Side-chain swaps in a nanobody modelled against a Methanoregula response regulator

The nanobody covered a surface of the Methanoregula response regulator made up largely of loops and the neighbouring helices, where acidic and polar groups lay beside exposed hydrophobic side chains. All structures and binding outcomes were computed, the latter from predicted interface scores, and none was measured.

Target sequence, possibly a single domain: MAKVLIIEDSSFQRKILSEILTESGFEVILTENGREGIERTEQLKPDLIITDLLMPDVNGFQVLEALRAKKLNVPVIIVTSDIQKTTALRCRDLGAHAVLNKPVNKDQVLSAVRDAIRVQ

Starting nanobody: QVQLVESGGGLVQAGGSLRLSCAASGIILSRYIVAWYRQDPGKQRALVARIYSGGSTEYDDSVKGRFTISRDNAKNTVHLQMNSLKPEDTAVYYCNAVVLSEGRSYWGQGTQVTVSS

Computed backbone of the complex, before any changes:
Amino acid sequence: MAKVLIIEDSSFQRKILSEILTESGFEVILTENGREGIERTEQLKPDLIITDLLMPDVNGFQVLEALRAKKLNVPVIIVTSDIQKTTALRCRDLGAHAVLNKPVNKDQVLSAVRDAIRVQ
Amino acid sequence: QVQLVESGGGLVQAGGSLRLSCAASGIILSRYIVAWYRQDPGKQRALVARIYSGGSTEYDDSVKGRFTISRDNAKNTVHLQMNSLKPEDTAVYYCNAVVLSEGRSYWGQGTQVTVSS
């Protein structure tokens, strides 16, 4: 069973993503901030990370940077409310597998997740 | 120099209301995503409510229907209207402002909310 780690400071968004993924047979690890997300990635070695960008202290860019610095080879999907082209380019330059704009639906999430895990 | 200053905290009985304010200088808050976080002793800051620059909002499940985040752009402030307060709402509340085009965010110094039973 593939393990997906979610980094999201909104409990509502964590619940939505968790329900989508668990209903589709994924094991879900929930974290509330970037620091916790990085620590849990090291401990639990998830198959995939889904993270927001807009978080205080350790944001989604810093998560991507930390994973690269630690040589943690886990695919990352960004889910964010920022639609700017420069943001998507920066995420891809930092190694993100995909960038999805909020609001997301079940099909968008599952398509990106299955693609990220399959390409591994 | 950028400064966020929270106000409106205090002691209130359960069932009561408080209105928190976050006033900014040095930035124009309407260009920022603004959020209220709470911190319990020994715990991480947790999101309570967020208002995006476009006006959409996001709430923690425990406060939906009781709290309302809003902007007053003319006064460069963001508010948190806290109704039907419960003892578990007791915490220090922090205002946070962020925009992705800058790599930094800004925090206020916090305001104490204490709800007595």
């Amino acid at each position: 069973m593939a393990k997906v780690l979610i980094i999201e400071d909104s409990s509502f968004q964590r619940k939505i993503l968790s329900e989508i993924l668990t209903e589709s047979g994924f094991e879900v690890i929930l974290t509330e901030n970037g620091r916790e997300g990085i620590e849990r990635t090291e401990q639990l070695k998830p198959d995939l990370i889904i993270t927001d960008l807009l978080m205080p202290d350790v944001n989604g860019f810093q998560v991507l940077e930390a994973l690269r610095a630690k040589k943690l080879n886990v695919p990352v999907i960004i889910v964010t409310s920022d639609i700017q082209k420069t943001t998507a380019l920066r995420c891809r330059d930092l190694g993100a597998h995909a960038v999805l704009n909020k609001p997301v639906n079940k099909d968008q999430v599952l398509s990106a997740v299955r693609d990220a895990i399959r390409v591994q | 120099q950028v400064q966020l200053v929270e106000s409106g905290g205090g002691l209130v009985q359960a069932g009561g209301s408080l209105r928190l304010s976050c006033a900014a200088s040095g930035i124009i808050l309407s260009r920022y995503i603004v959020a209220w976080y709470r911190q319990d002793p020994g715990k991480q800051r947790a999101l309570v409510a967020r208002i995006y620059s476009g006006g959409s909002t996001e709430y923690d499940d425990s406060v939906k229907g009781r709290f309302t985040i809003s902007r007053d752009n003319a006064k460069n402030t963001v508010h948190l209207q806290m109704n039907s307060l419960k003892p578990e709402d007791t915490a220090v509340y922090y205002c946070n402002a962020v925009v992705l085009s800058e790599g930094r965010s800004y925090w206020g110094q916090g305001t104490q909310v204490t709800v007595s039973s």

Numbering ran sequentially along each chain, without an antibody scheme. In the starting model, the binder's framework and CDR2 met the target around Asp9 and Ser10, while CDR3 reached target Leu54, Phe61 and Asp82. Each mutant was built from the running best and compared with it.

The first mutant combined R50L, Y52K, N96F and G103K. In CDR2, Arg50 had formed a salt bridge with target Asp9, and Tyr52 had rested against target Leu54 and Ser81. Asn96 had grazed target Pro56, and Gly103 had no steady partner. The mutant was far inferior by the score and could not be placed reliably. Leucine cannot pair with a carboxylate, so the missing salt bridge was one plausible cause.

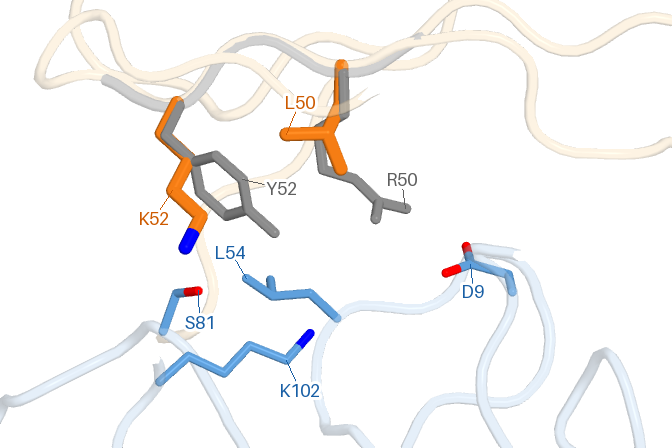
Y52K and R50L overlaid on the earlier pose near target Asp9, Leu54 and Ser81, with old side chains gray, new ones orange and target residues blue. Here and below, any dashes link polar atoms that lie close in one sampled model; the discussion ignores those that don't recur across predictions.

Mutant 2 paired Y52F, at the ring lying against target Leu54 and Ser81, with G103K, at the unengaged CDR3 glycine. It was inferior by the score, and its pose was uncertain. Either the lost hydroxyl or the long, charged lysine could have been responsible.

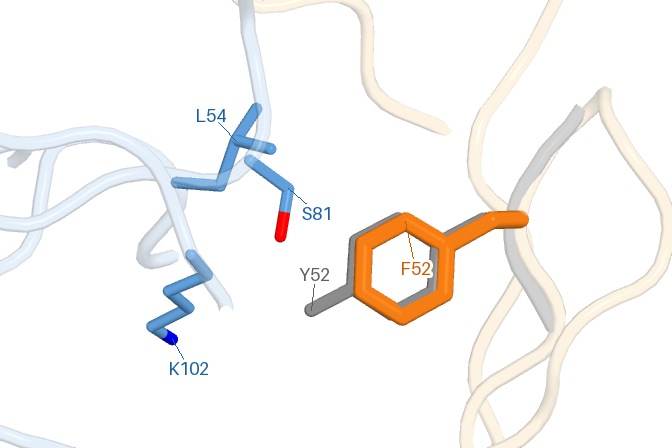
Y52F overlaid on the earlier pose beside target Leu54, Ser81 and Lys102.

R50W and Y59V replaced the partner of target Asp9 and a tyrosine that brushed target Phe12. By the score, this mutant was much inferior. No dependable pose emerged, possibly because a bulky, neutral indole could not compensate the aspartate's charge.

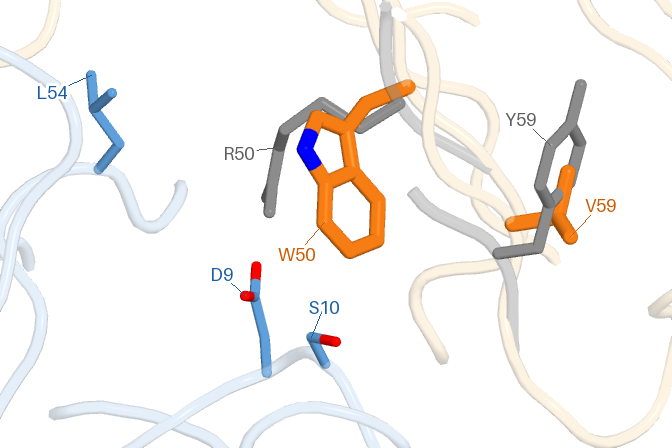
R50W and Y59V overlaid on the earlier pose near target Asp9, Ser10 and Leu54.

Mutant 4 carried L100V and E102T in CDR3. Leu100 had packed against target Leu53, Leu54, Phe61 and Asp82, whereas Glu102 had made no lasting contact. The pair proved far superior by the score and became the running best. Val100 retained only the contact with target Asp82, Thr102 skimmed target Asn59, Phe61 and Arg90, and the Gly103 backbone gained a hydrogen bond to target Asn59. A smaller side chain may have let the loop settle, or removing a negative charge may have suited this acidic surface.

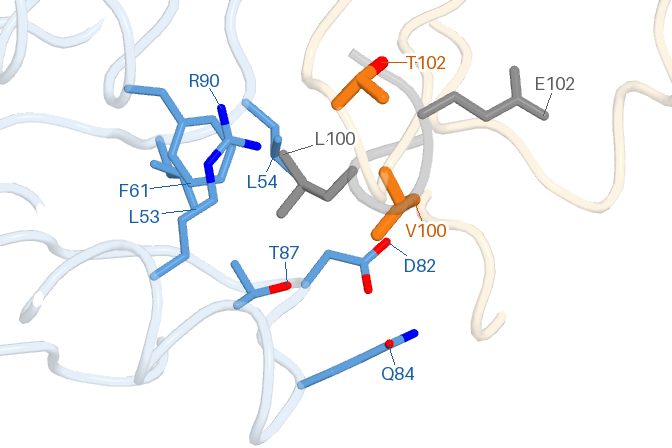
L100V and E102T near target Leu53, Leu54, Phe61, Asp82 and Arg90.

R50W was next combined with S53V, altering the salt bridge to target Asp9 and a serine hydrogen-bonded to target Asp82. The result was greatly inferior by the score, with no settled pose. Both swaps took a polar partner from a carboxylate, and either loss could have been costly.

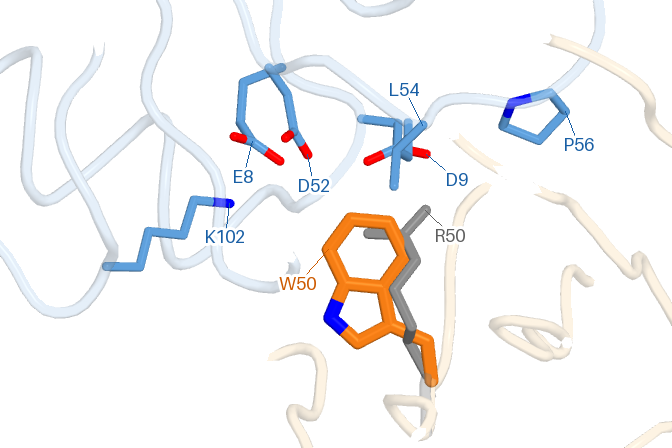
R50W overlaid on the earlier pose among target Glu8, Asp9 and Asp52.

In mutant 6, Y52F changed the ring now lying on target Ser81 and Asp82, and T102V changed the threonine near target Asn59, Phe61 and Arg90. The score marked it as far inferior, and its placement was unreliable. Each swap removed a hydroxyl while preserving shape, suggesting that polarity mattered at one or both sites, although neither hydroxyl had an identified hydrogen bond.

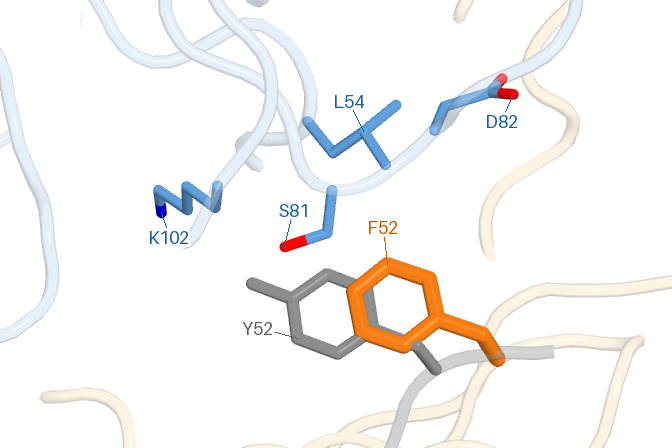
Y52F beside target Leu54, Ser81, Asp82 and Lys102.

Mutant 7 comprised I33V, S53G, E58K and R104Y. Ile33 in CDR1 had packed on target Leu54 and Asp82, Ser53 had bonded to that aspartate, and Arg104 had grazed target Asn59. Glu58 had hydrogen-bonded to target Ser10 while lying near the like-charged target Glu8. The combination was much inferior by the score and yielded no trustworthy pose. Any benefit from reversing the charge near target Glu8 was apparently outweighed, perhaps by lost hydrogen bonds.

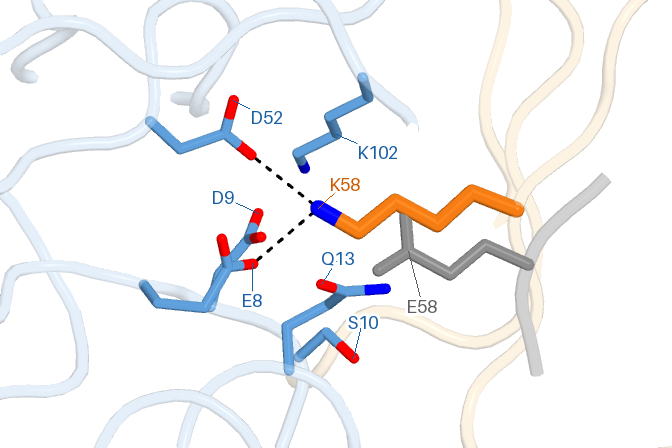
E58K near target Glu8, Ser10, Gln13 and Lys102.

E58D shortened the side chain bonded to target Ser10, and G103K altered the glycine whose backbone bonded to target Asn59. Together they were inferior by a wide margin in the score, and the pose was unresolved. Aspartate may have lacked reach, or lysine may have disturbed the loop.

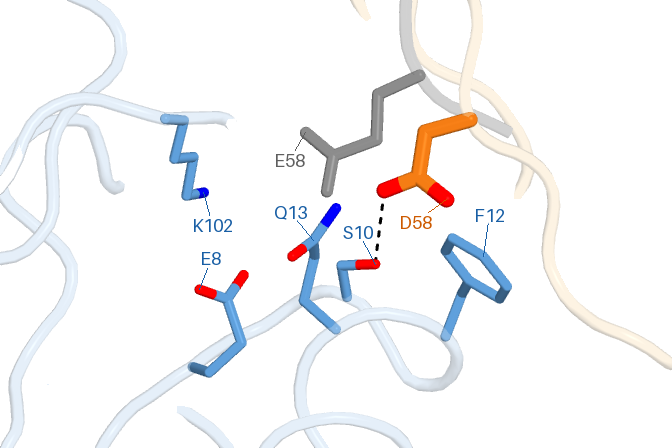
E58D near target Glu8, Ser10, Gln13 and Lys102.

Mutant 9 introduced S53T, V99D and S101Q. Ser53 had hydrogen-bonded to target Asp82, while Val99 and Ser101 had only brushed target Leu54 and Arg90, respectively. Superior by the score, it became the running best. Thr53 engaged target Asp82 through side-chain and backbone hydrogen bonds and through packing, while Asp99 and Gln101 stayed marginal. Val100 regained target Leu54, and Ser105 lost its packing on target Pro56. Threonine's added methyl, with the hydroxyl preserved, was a plausible contributor.

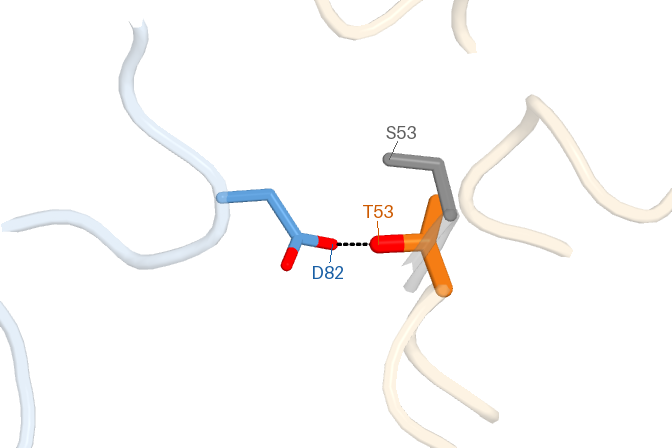
S53T beside target Asp82.

Y52R, G54M and T102V followed. Tyr52 had lain on target Ser81 and Asp82, Gly54 had skimmed that aspartate, and Thr102 had lightly touched target Asn59, Phe61 and Arg90. This mutant was inferior by the score. Arg52 bonded to target Ser81 and formed a salt bridge with target Asp82, but also approached the positive target Lys102. Met54 found no partner, and Val102 kept the same light contacts. Thr53 lost its side-chain hold on target Asp82 and Val100 its packing there, so the new bridge may have displaced more useful contacts.

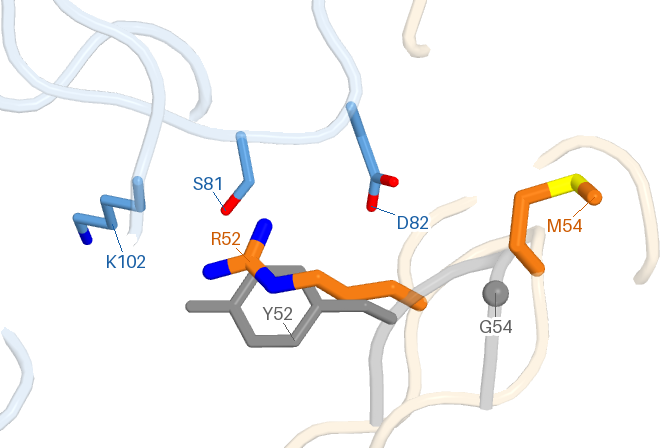
Y52R and G54M near target Ser81, Asp82 and Lys102.

Mutant 11 joined Y52N, at the ring on target Ser81 and Asp82, with S105I, at a serine bonded to the backbone of target Asp57. It was far inferior by the score and could not be positioned with confidence. Asparagine offers less packing surface and isoleucine has no hydroxyl, so either swap could explain the decline.

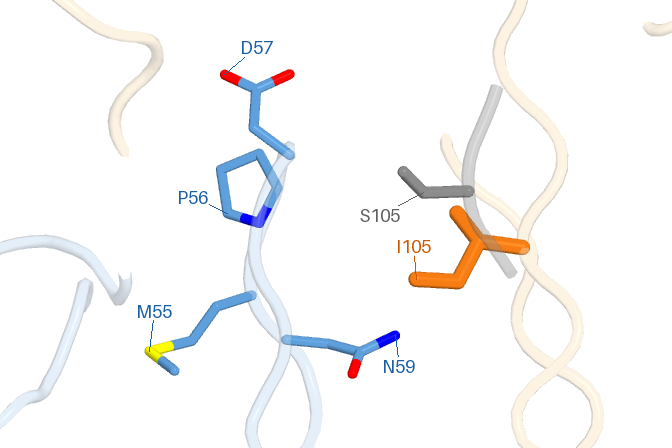
S105I near target Met55, Pro56, Asp57 and Asn59.

E58D, V100S and G103E altered the glutamate near target Glu8, the valine on target Leu54 and Asp82, and the glycine bonded to target Asn59. By the score, the mutant was greatly inferior. Asp58 bonded to target Ser10, and Glu103 gained packing on target Phe61 and a salt bridge with target Arg90. However, Ser100 made only glancing contacts, the bond to target Asn59 disappeared, and Ser105 and Trp107 lost contacts with target Asp57. The bridge probably could not offset this loosening of CDR3.

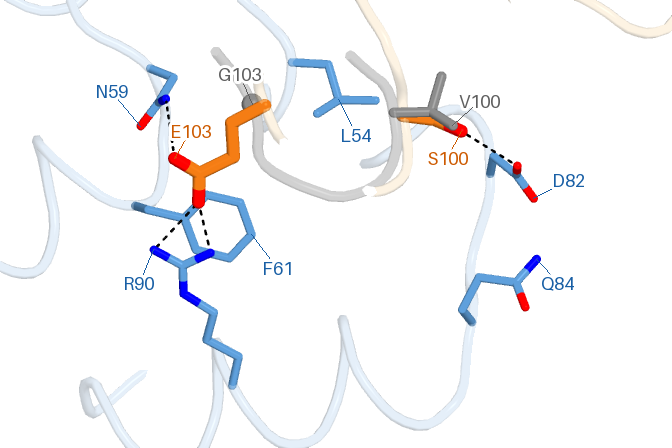
G103E and V100S near target Leu54, Asn59, Phe61, Asp82 and Arg90.

Mutant 13 contained I28T, I33V, S56R and G103A. Ile28 and Ser56 had lacked steady contacts, Ile33 had packed on target Leu54 and Asp82, and Gly103 had bonded to target Asn59. It emerged superior by the score and was carried forward as the running best. Ala103 kept the backbone bond and added packing on target Asn59 and Phe61, Arg56 hydrogen-bonded to target Ser81, and Glu58 gained packing on target Gln13. Val33 retained only target Asp82, and Thr28 remained unengaged. The methyl at 103 and the longer reach at 56 may both have helped.

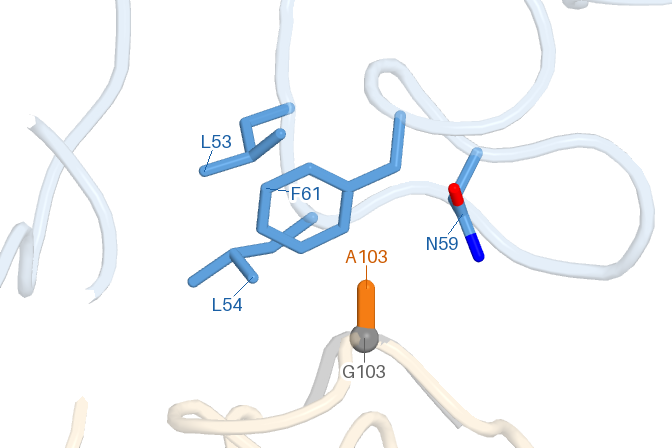
G103A near target Leu53, Leu54, Asn59 and Phe61.

The next swaps were E58F, N96A, T102I and A103Q. Glu58 by then had a hydrogen bond to target Gln13 and a salt bridge with target Lys102. Asn96 had packed on target Pro56, Thr102 had been peripheral, and Ala103 had held target Asn59 and Phe61. The mutant was much inferior by the score. Phe58 packed on target Ser10 and Gln13 without polar bonds, Ala96 and Ile102 lost contact, and Gln103 merely brushed target Arg90. Gains elsewhere, including a bridge from Arg50 to target Asp52, apparently did not repay these losses and the reduced packing on target Leu54 and Asp82 by Val98, Val33 and Thr53.

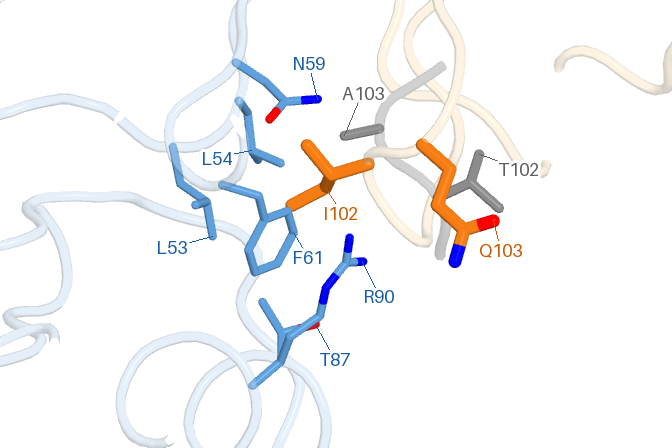
A103Q and T102I near target Asn59, Phe61 and Arg90, with the old binder overlaid on the new pose.

Mutant 15 combined R31K, R56Y, D99H and A103G. Arg31 had been unengaged, Arg56 had bonded to target Ser81, Asp99 had grazed target Leu54, and Ala103 had rested on target Asn59 and Phe61. The score rated it far inferior, and no reliable pose was found. Earlier designs had tolerated glycine at 103 and no arginine at 56, so those lost contacts were an incomplete explanation.

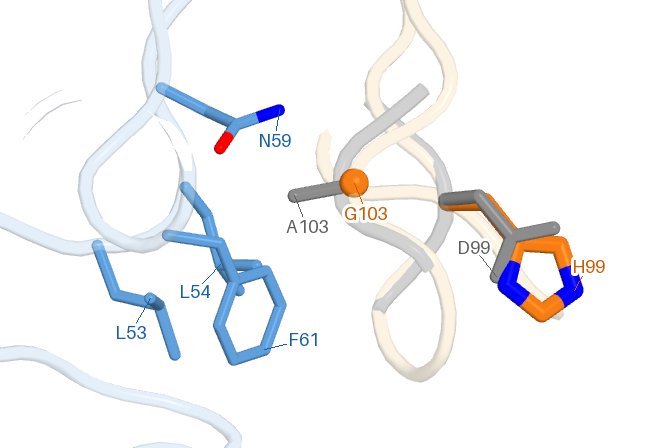
A103G and D99H overlaid on the earlier pose near target Leu54, Asn59 and Phe61.

T53S and S105M changed the threonine on target Asp82 and the serine bonded to the backbone of target Asp57. This pair was greatly inferior by the score. Ser53 kept both hydrogen bonds but lost its packing, while Met105 traded its hydrogen bond for packing on target Pro56 and Asp57. The methyl at 53, the hydroxyl at 105, or both therefore seemed valuable.

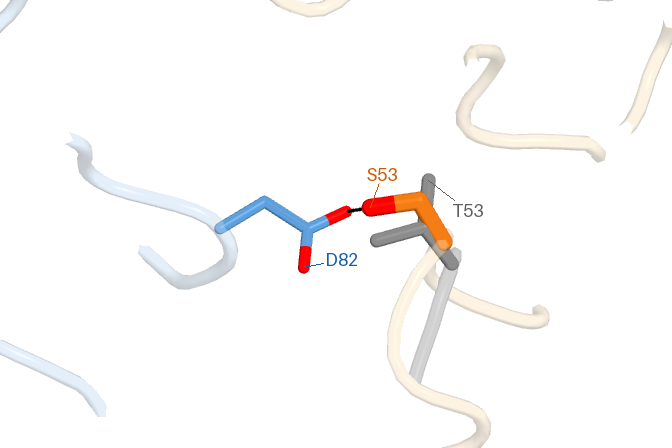
T53S beside target Asp82.

R50Y, N96L and V98Y replaced residues that had contacted target Asp9, Pro56 and Leu54, respectively. The mutant was far inferior by the score, with an indeterminate pose. Tyrosine at 98 may have crowded the interface, and, as with leucine and tryptophan, position 50 had lost its charge.

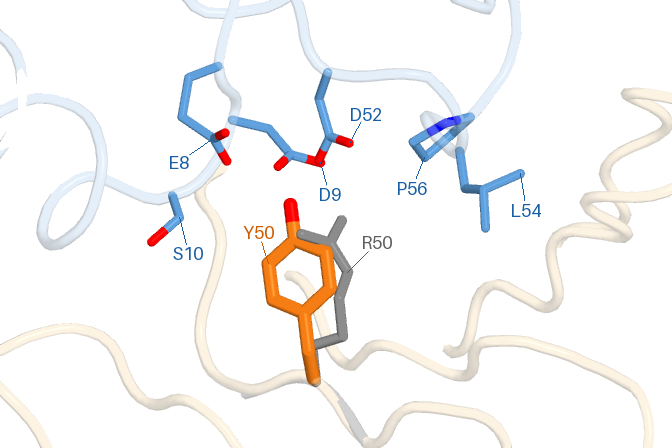
R50Y overlaid on the earlier pose near target Glu8, Asp9 and Asp52.

Mutant 18 carried V33I, R56S and V100I. Both valines had packed on target Asp82, Val100 also on target Leu54, and Arg56 had bonded to target Ser81. It was inferior by the score. Both isoleucines contacted target Leu54 and Asp82, but Ser56 had no partner, and Glu58 shifted from target Gln13 to Ser10. The extra bulk apparently did not compensate for the altered CDR2 contacts.

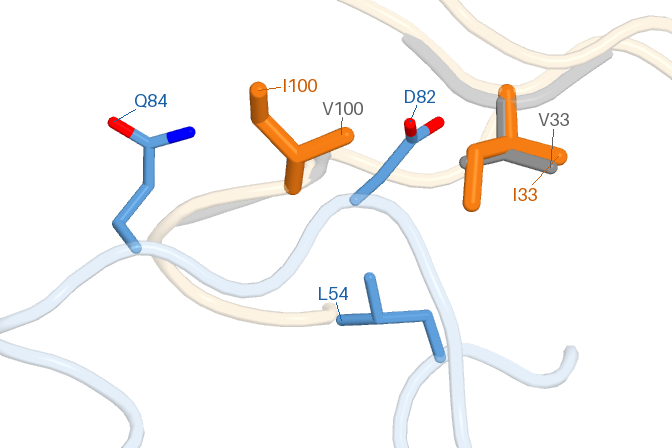
V100I and V33I near target Leu54, Asp82 and Gln84.

Mutant 13 was the best design overall, far superior to the start by the score and with a confidently predicted interface. It had accumulated I28T, I33V, S53T, S56R, V99D, L100V, S101Q, E102T and G103A.

Final nanobody: QVQLVESGGGLVQAGGSLRLSCAASGITLSRYVVAWYRQDPGKQRALVARIYTGGRTEYDDSVKGRFTISRDNAKNTVHLQMNSLKPEDTAVYYCNAVDVQTARSYWGQGTQVTVSS

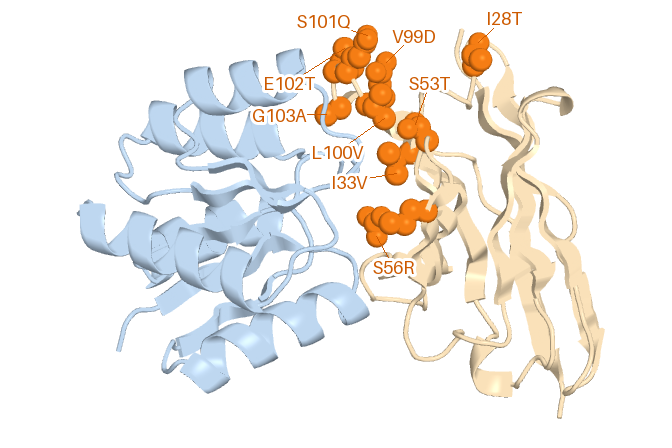
The final complex, with the target pale blue, the binder pale orange and side chains that differ from the start as orange spheres.

Because no swap was tested alone, the preferences at individual positions remained inferences. The predictions favored polar partners for the target's acidic groups: binder Arg50 and Tyr37 at target Asp9, Thr53 at target Asp82, and Ser105 and Trp107 at target Asp57. They also favored Tyr52 and Arg56 beside target Ser81, and a full-length Glu58 reaching target Gln13 and Lys102. Compact side chains suited the packing sites, with binder Val33, Val98 and Val100 around target Leu54 and Asp82, Asn96 on target Pro56, and Ala103 on target Asn59 and Phe61. The predictions disfavored combinations that neutralized binder position 50, replaced Tyr52 or Glu58, removed the hydroxyl at 53, 102 or 105, or put a long side chain at 103, even where a new salt bridge formed.